# Shaping a nanobody against a PTS EIIB type-3 domain

The target is a bacterial protein containing an EIIB type-3 domain, a component of the phosphotransferase system (PTS) for sugar uptake. The site spans an exposed helix, a neighbouring strand and nearby loop residues.

Target sequence: MKKIFLFCDAGMSTSLLVSKMLEVVNKHNLDIHIEANPCIKAQALIQDQKPDCVLLGPQVRFMLGKMEDICKPLNIPVDAIDSVAYGAMDGEKVLKSAIRMIKKSQAK

Starting nanobody (VHH) sequence: QLQLVESGGGLVQAGGSMRLSCAASGSISGYLMGWHRQAPGKQRELVAAINRYGAGYDDSVKGRFTISRDNTKNTVYLQMNSLKVEDTAVYYCARIEYNGGAKFYWGQGTQVTVSS

Folding the sequences together gives this model.
Amino acid sequence: MKKIFLFCDAGMSTSLLVSKMLEVVNKHNLDIHIEANPCIKAQALIQDQKPDCVLLGPQVRFMLGKMEDICKPLNIPVDAIDSVAYGAMDGEKVLKSAIRMIKKSQAK
Amino acid sequence: QLQLVESGGGLVQAGGSMRLSCAASGSISGYLMGWHRQAPGKQRELVAAINRYGAGYDDSVKGRFTISRDNTKNTVYLQMNSLKVEDTAVYYCARIEYNGGAKFYWGQGTQVTVSS
Repeated sequence: MKKIFLFCDAGMSTSLLVSKMLEVVNKHNLDIHIEANPCIKAQALIQDQKPDCVLLGPQVRFMLGKMEDICKPLNIPVDAIDSVAYGAMDGEKVLKSAIRMIKKSQAK
Repeated sequence: QLQLVESGGGLVQAGGSMRLSCAASGSISGYLMGWHRQAPGKQRELVAAINRYGAGYDDSVKGRFTISRDNTKNTVYLQMNSLKVEDTAVYYCARIEYNGGAKFYWGQGTQVTVSS
């Protein structure tokens, strides 16, 4: 089972995005776990649960460097969510991007 | 085993307001809860979702609908204001579990009819 963690500000549209991503997971019977948490919990959750991929909401893109410092020693791919896909709540596009990140990290 | 029961639907004139409730037979705390709707001849669509940190809305309902919850009553609400005829649909509550894959638990639905 692959684990994808999203980190964002609390109270924004992330609940809707995760719901749309999970609809795709369910439709295709994928073995993928997706959850969203506030950025303040990121270091503890990443170090404890070691997700396969970390995504940042666009509103916290400025945190990308800090998240890379946490994730690189653990070989966890991390990136900010594409602003256009986030604005459109395109759960399929975001999920495909996360799957590509996981595959790229495992190819080496 | 988990049961979700929607209530509060009915007939309302355009511009009116209505509040839907979704009572769960078990805990909703810590889960992703959603409201979906299905208009005649259309696919079921997600209109609002809420987790422990906040809520999100489809663009078609932003500013008009508010999702909320009361964890002590295991109940999710959808406040619908400034209703339009195109909001006419059966509204479904969902609890989404993502441990070991995505699982959706659906209610039976409640009809909302907006007349002009």

Numbering is sequential along each chain and follows no antibody scheme. The target helix presents S15, L16 and S19 at one end and L22, E23, V25 and N26 at the other, while the strand contributes I32 to P38. All structures and binding effects here come from computer prediction, and none from laboratory measurement. Each variant is compared with the parent sequence, meaning the best design so far.

## CDR2 and CDR1 beside the target helix

The first variant makes Y57H in CDR2, where the tyrosine only grazes target L16. It is superior by the score, and H57 enters the parent sequence. Histidine touches L16 just as lightly, so the contacts do not explain the gain.

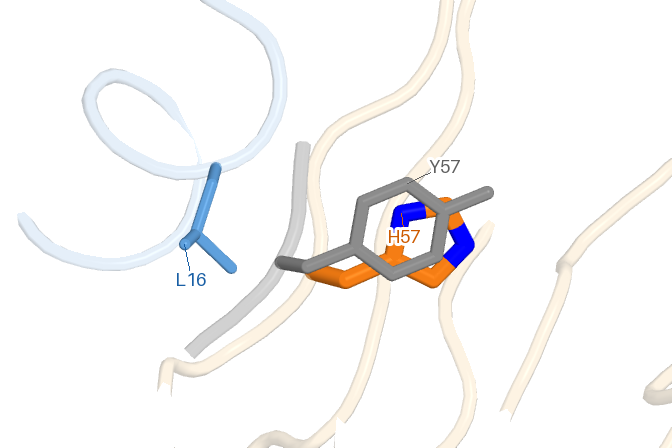
Y57H beside target L16, with the old side chain in gray, the new one in orange and target residues in blue. Throughout, dashed lines are the polar contacts of just the one model drawn; the text follows the consensus of the predictions, so the two can differ.

I50S replaces a CDR2 isoleucine that has slight contact with target S15. The two designs are about level by the score, so I50 stays. Serine keeps the slight contact. Elsewhere, binder Y53 loses a hydrogen bond to target K41 and binder D58 a salt bridge to target K20, perhaps offset by binder R52 no longer lying near the like charge of K41.

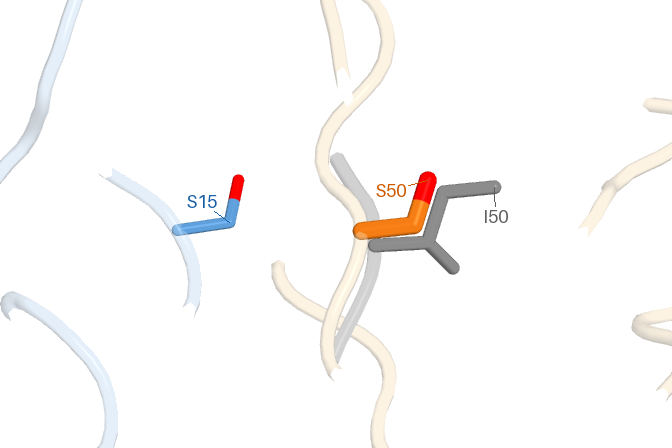
I50S shown with target S15.

The next variant combines L32I, at a CDR1 leucine resting against target S15 and S19, with I50Q, at the isoleucine skimming S15. By the score the pair is superior, and both are carried forward. Binder I32 lightly touches target V18, S19 and L22, and Q50 still only skims S15. Binder A49 gains a backbone hydrogen bond to S15 and contact with target L16, while binder N51 settles against S15 and G54 loses its bond there. CDR2 may be better seated, though neither substitution can be credited alone.

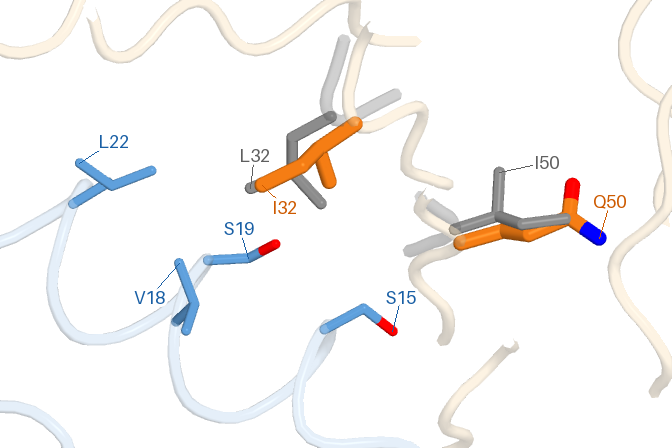
L32I and I50Q with target S15, V18, S19 and L22.

H57Y returns tyrosine to the spot where histidine brushes target L16. This variant is comparable by the score, and H57 remains. Tyrosine also brushes L16, and the salt bridge from binder D58 to target K20 is lost. Histidine's earlier advantage may depend on the surrounding sequence.

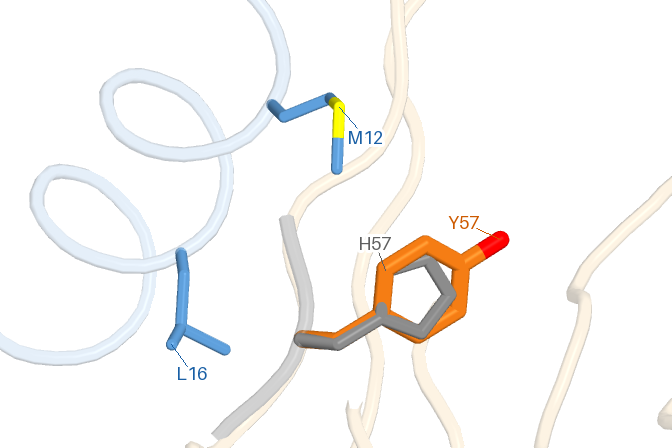
H57Y near target M12 and L16.

## CDR3 over target L22 and N26

F104Y adds a hydroxyl to a CDR3 ring that lies against target L22, E23 and N26. The result is inferior by the score. The nanobody is modelled in a different position, where Y104 has no consistent contact with the target. The original arrangement may lack room or a partner for the hydroxyl.

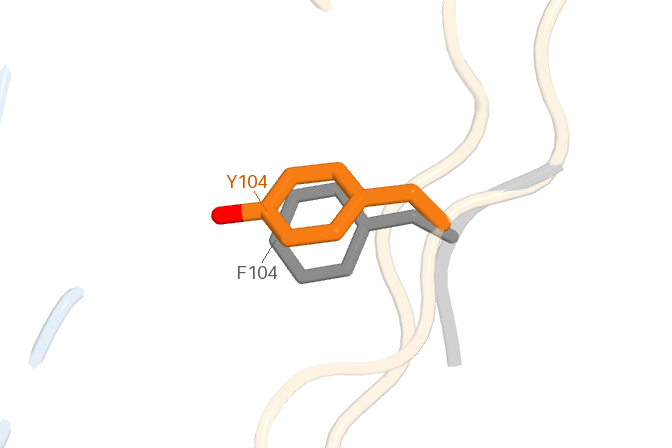
F104Y, with the parent binder superimposed on the variant's pose and no target residue near enough to draw.

Binder A102 nestles among target L22, V25 and N26 and makes a backbone hydrogen bond to N26. A102G, which removes its methyl group, is inferior by the score. Glycine keeps the bond but loses the packing, while binder N99 gains contact with target H33. The methyl probably fills a useful space and may also steady the loop.

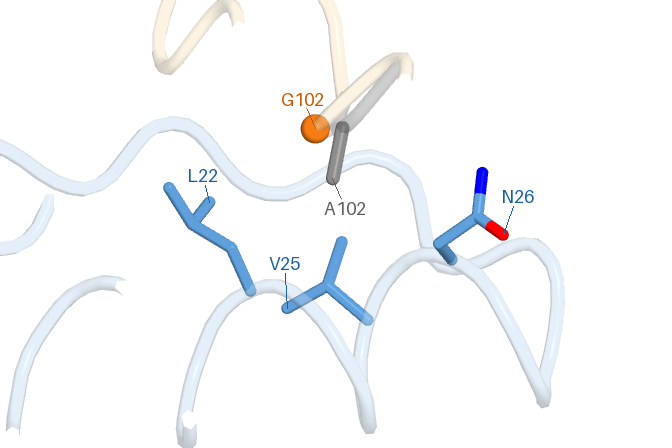
A102G facing target L22, V25 and N26.

A102F puts an aromatic ring in the methyl's place among those same target residues. By the score it is far inferior, and the nanobody can no longer be placed reliably. Taken with the glycine result, this suggests a shallow hollow with room for only a small side chain.

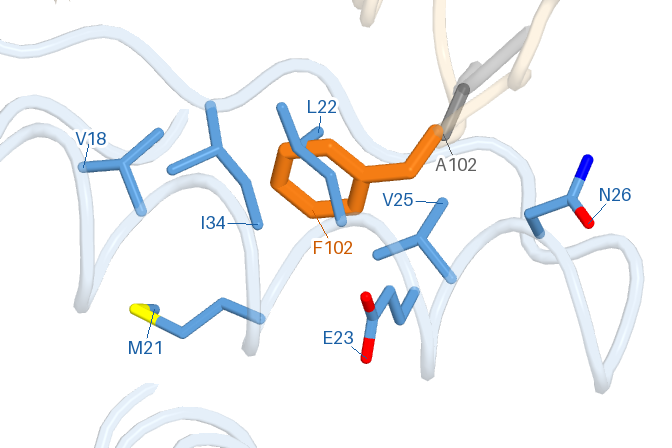
A102F superimposed on the parent pose, with target residues including L22, V25, N26 and I34.

F104V trades the ring lying over target L22, E23 and N26 for a short, branched side chain. This variant is far inferior by the score and yields no dependable binding geometry. Valine is hydrophobic too, but probably cannot cover the same stretch of helix.

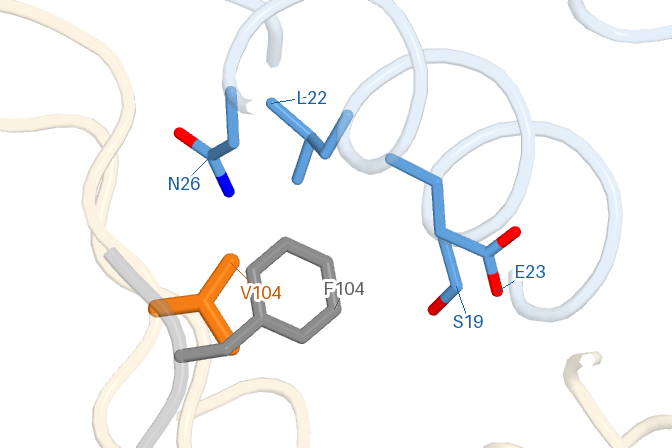
F104V with target S19, L22, E23 and N26.

## Contacts across the three loops

I32N and G100Y come together. Binder I32 lightly touches target V18, S19 and L22, and binder G100 in CDR3 grazes target M1 and H33. The pair is far inferior by the score, with an uncertain predicted complex. Asparagine may suit the largely nonpolar patch poorly, or tyrosine may crowd the loop, but the effects cannot be separated.

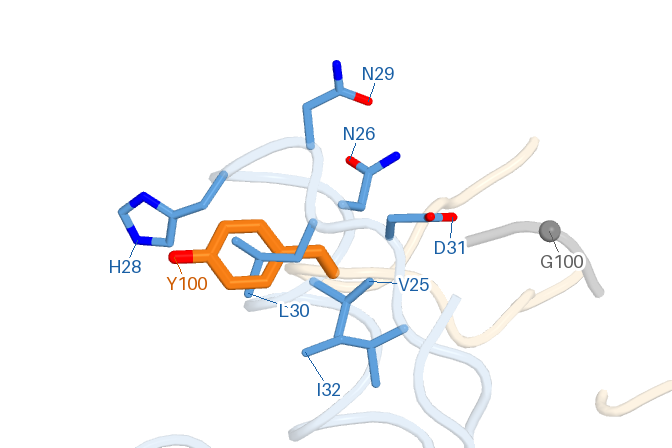
G100Y overlaid on the parent pose, near target V25, N26 and H28 to I32.

A49G takes the methyl from a CDR2 alanine that sits against target S15 and L16 and has a backbone hydrogen bond to S15. Its score marks it as far inferior, and no trustworthy placement emerges. Lost packing and a looser backbone could both unsettle this end of the interface.

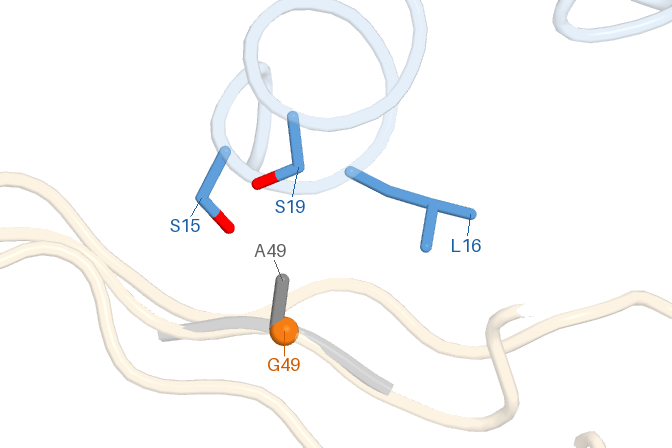
A49G on the parent pose, with target S15, L16 and S19.

Binder R52 holds a positive charge near that of target K41, and R52W replaces it with a neutral ring system. The variant is far inferior by the score, and its position on the target is unresolved. Any relief of repulsion seems outweighed, perhaps by tryptophan's rigid bulk, although the contacts do not show why.

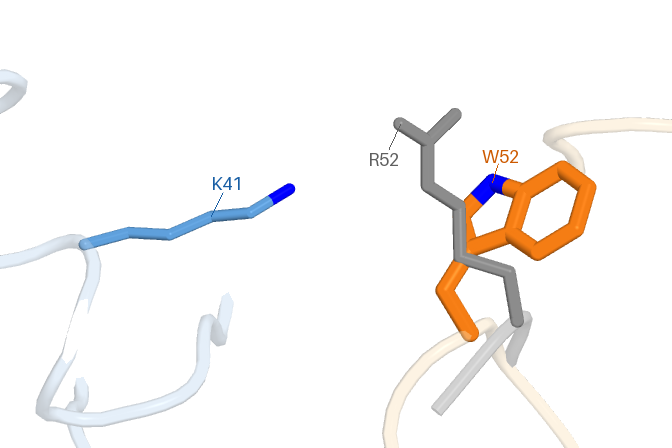
R52W beside target K41, overlaid on the parent pose.

F104I places isoleucine where phenylalanine meets target L22, E23 and N26. It proves far inferior by the score, with no reliable model of the complex. Like valine, isoleucine branches near the backbone and lacks a flat face, so shape appears to matter as well as hydrophobicity.

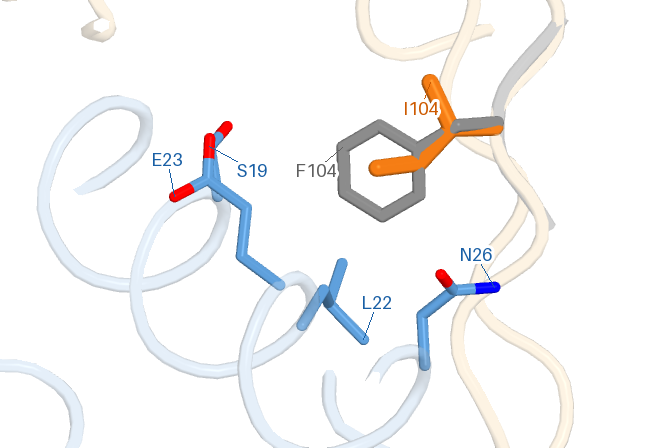
F104I on the parent pose, with target S19, L22, E23 and N26.

Another variant joins N51W, at the CDR2 asparagine resting on target S15, to F104Y, at the ring over target L22, E23 and N26. By the score it is far inferior, and its binding mode is uncertain. F104Y alone costs less, which suggests that tryptophan adds a penalty, possibly by crowding S15.

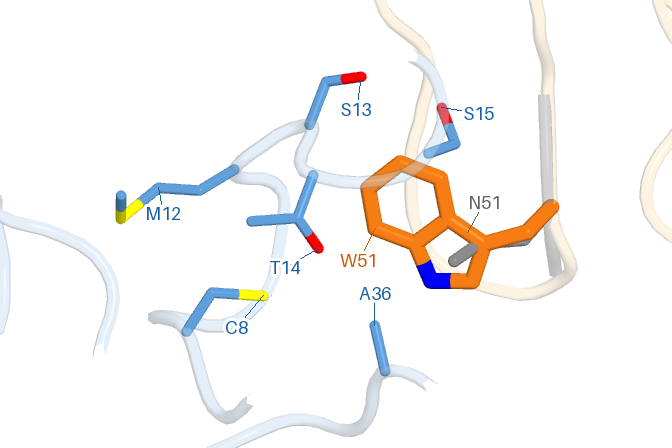
N51W superimposed on the parent pose, among target C8, M12 to S15, and A36.

## Around the CDR3 and CDR2 backbones

E97D shortens an acidic CDR3 residue that has no persistent contact with the target. This substitution is superior by the score and joins the parent sequence. D97 has no persistent contact either, but binder I96 now lies against target S19, and binder G101 forms a hydrogen bond with target I32, backbone to backbone. The benefit is probably indirect, through the shape of the loop.

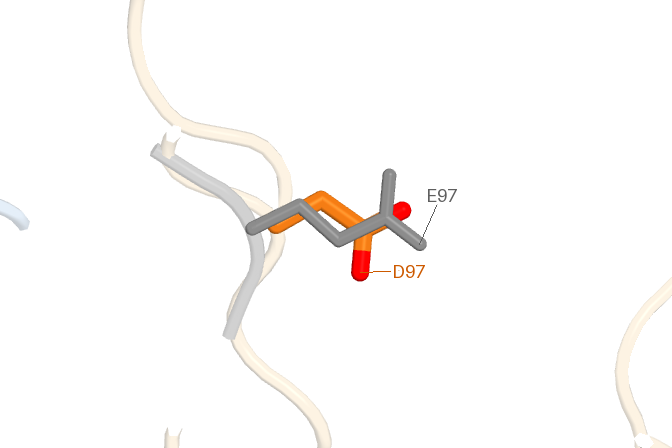
E97D, with no target residue close enough to be drawn.

G56Y and A102K alter both ends of the interface. Binder G56 makes a backbone hydrogen bond to target S15, while binder A102 fits among target L22, V25 and N26. Together the substitutions are far inferior by the score, leaving no credible placement. Each adds bulk at a close approach, and either could be responsible.

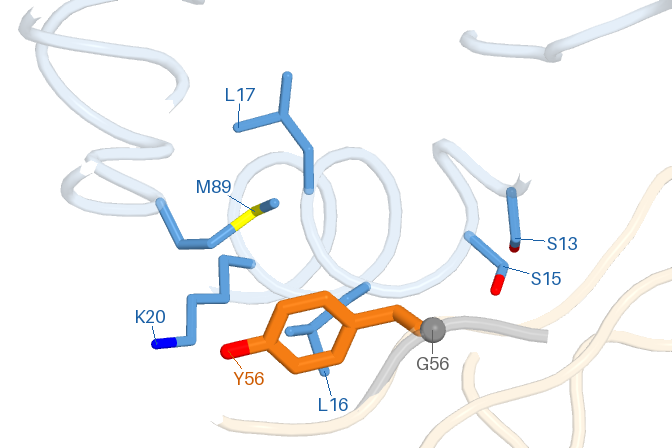
G56Y on the parent pose, with target residues including S13, S15, L16 and K20.

K103R exchanges a CDR3 lysine that just reaches target N26 for arginine. The score is essentially unchanged, so K103 is retained. Arginine offers the same charge and the same faint contact, which probably explains the tolerance.

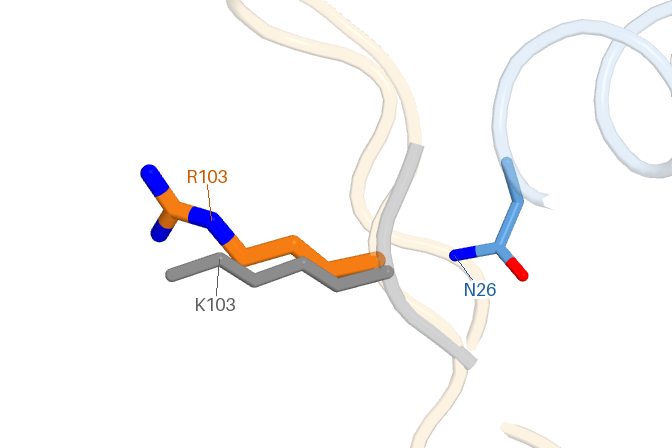
K103R next to target N26.

N51Q lengthens the binder amide that rests on target S15 by one methylene. The variant is inferior by the score. Q51 still rests there, but binder A49 and G56 both lose their backbone hydrogen bonds to S15. Extra size may displace the CDR2 backbone, a reading that also fits the variant containing N51W.

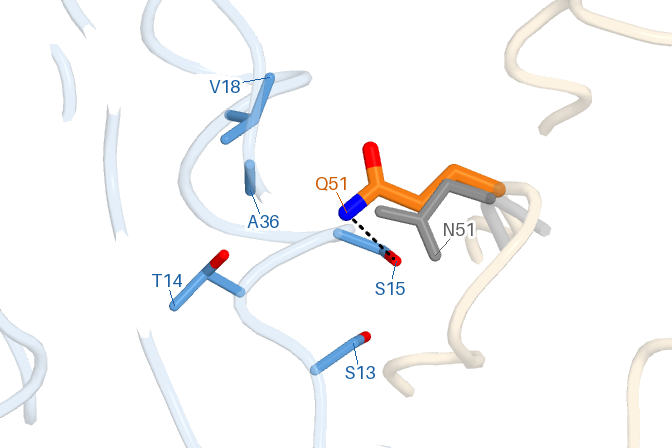
N51Q with target S13, T14, S15, V18 and A36.

G101T gives a side chain to the binder glycine whose backbone pairs with target I32. By the score this is far inferior. T101 instead forms a hydrogen bond with the backbone of target L30. Glycine's flexibility may be what lets CDR3 meet the strand, and the replacement bond does not appear to compensate.

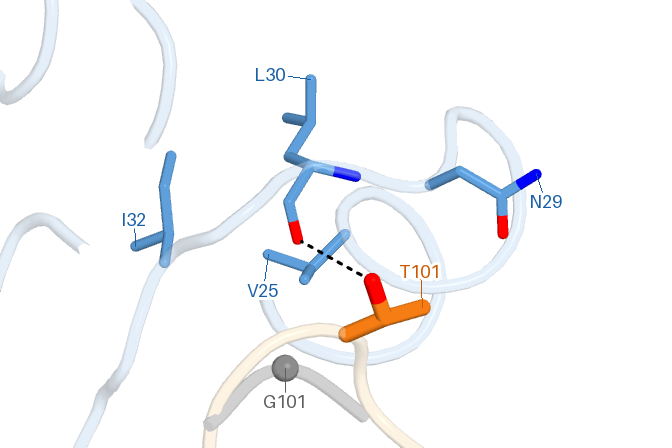
G101T among target V25, N29, L30 and I32.

A49L and F104W enlarge two binder residues, the alanine against target S15 and L16 and the phenylalanine against target L22, E23 and N26. The combination is far inferior by the score, and the complex cannot be modelled with confidence. Overfilling at either position is plausible.

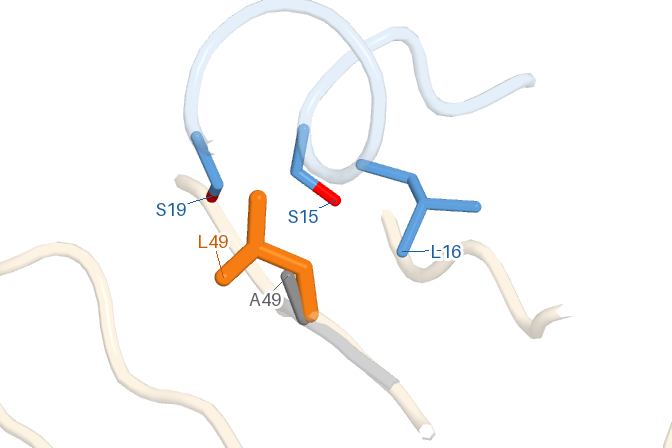
A49L overlaid on the parent pose, with target S15, L16 and S19.

## The interface as a whole

The best design carries L32I, I50Q, Y57H and E97D. It is far superior to the start by the score, and its interface is predicted with confidence.

Final sequence: QLQLVESGGGLVQAGGSMRLSCAASGSISGYIMGWHRQAPGKQRELVAAQNRYGAGHDDSVKGRFTISRDNTKNTVYLQMNSLKVEDTAVYYCARIDYNGGAKFYWGQGTQVTVSS

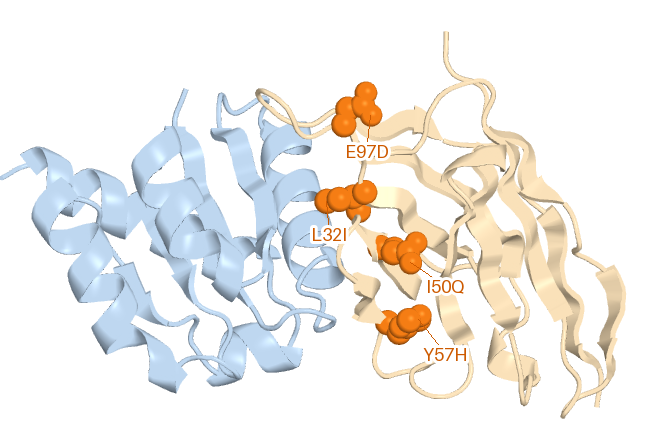
The whole final complex, with the target in pale blue, the binder in pale orange and side chains that differ from the start as orange spheres.

The predictions favor a binder that holds both ends of the target helix. Near target S13, S15 and L16, they favor a compact CDR2, with binder A49 and N51 packing closely and A49, G54, A55 and G56 making backbone hydrogen bonds. Over target L22 and N26, they favor alanine at binder position 102 and phenylalanine at 104. Binder I96 and the framework residues H36 and L46 add further helix contacts. Along the strand, binder G101 pairs with target I32, binder Y98 lies against target H33 and E35, and binder Y53 reaches target N37, P38 and nearby K41.

The predictions disfavor glycine at binder positions 49 and 102, added bulk at 51, 101 and 102, tryptophan at 52, and tyrosine or branched aliphatic residues at 104. The retained substitutions all touch the target lightly or not at all. For better predicted binding, the pattern favors keeping the closely fitted residues and varying the neighbours that may position their loops.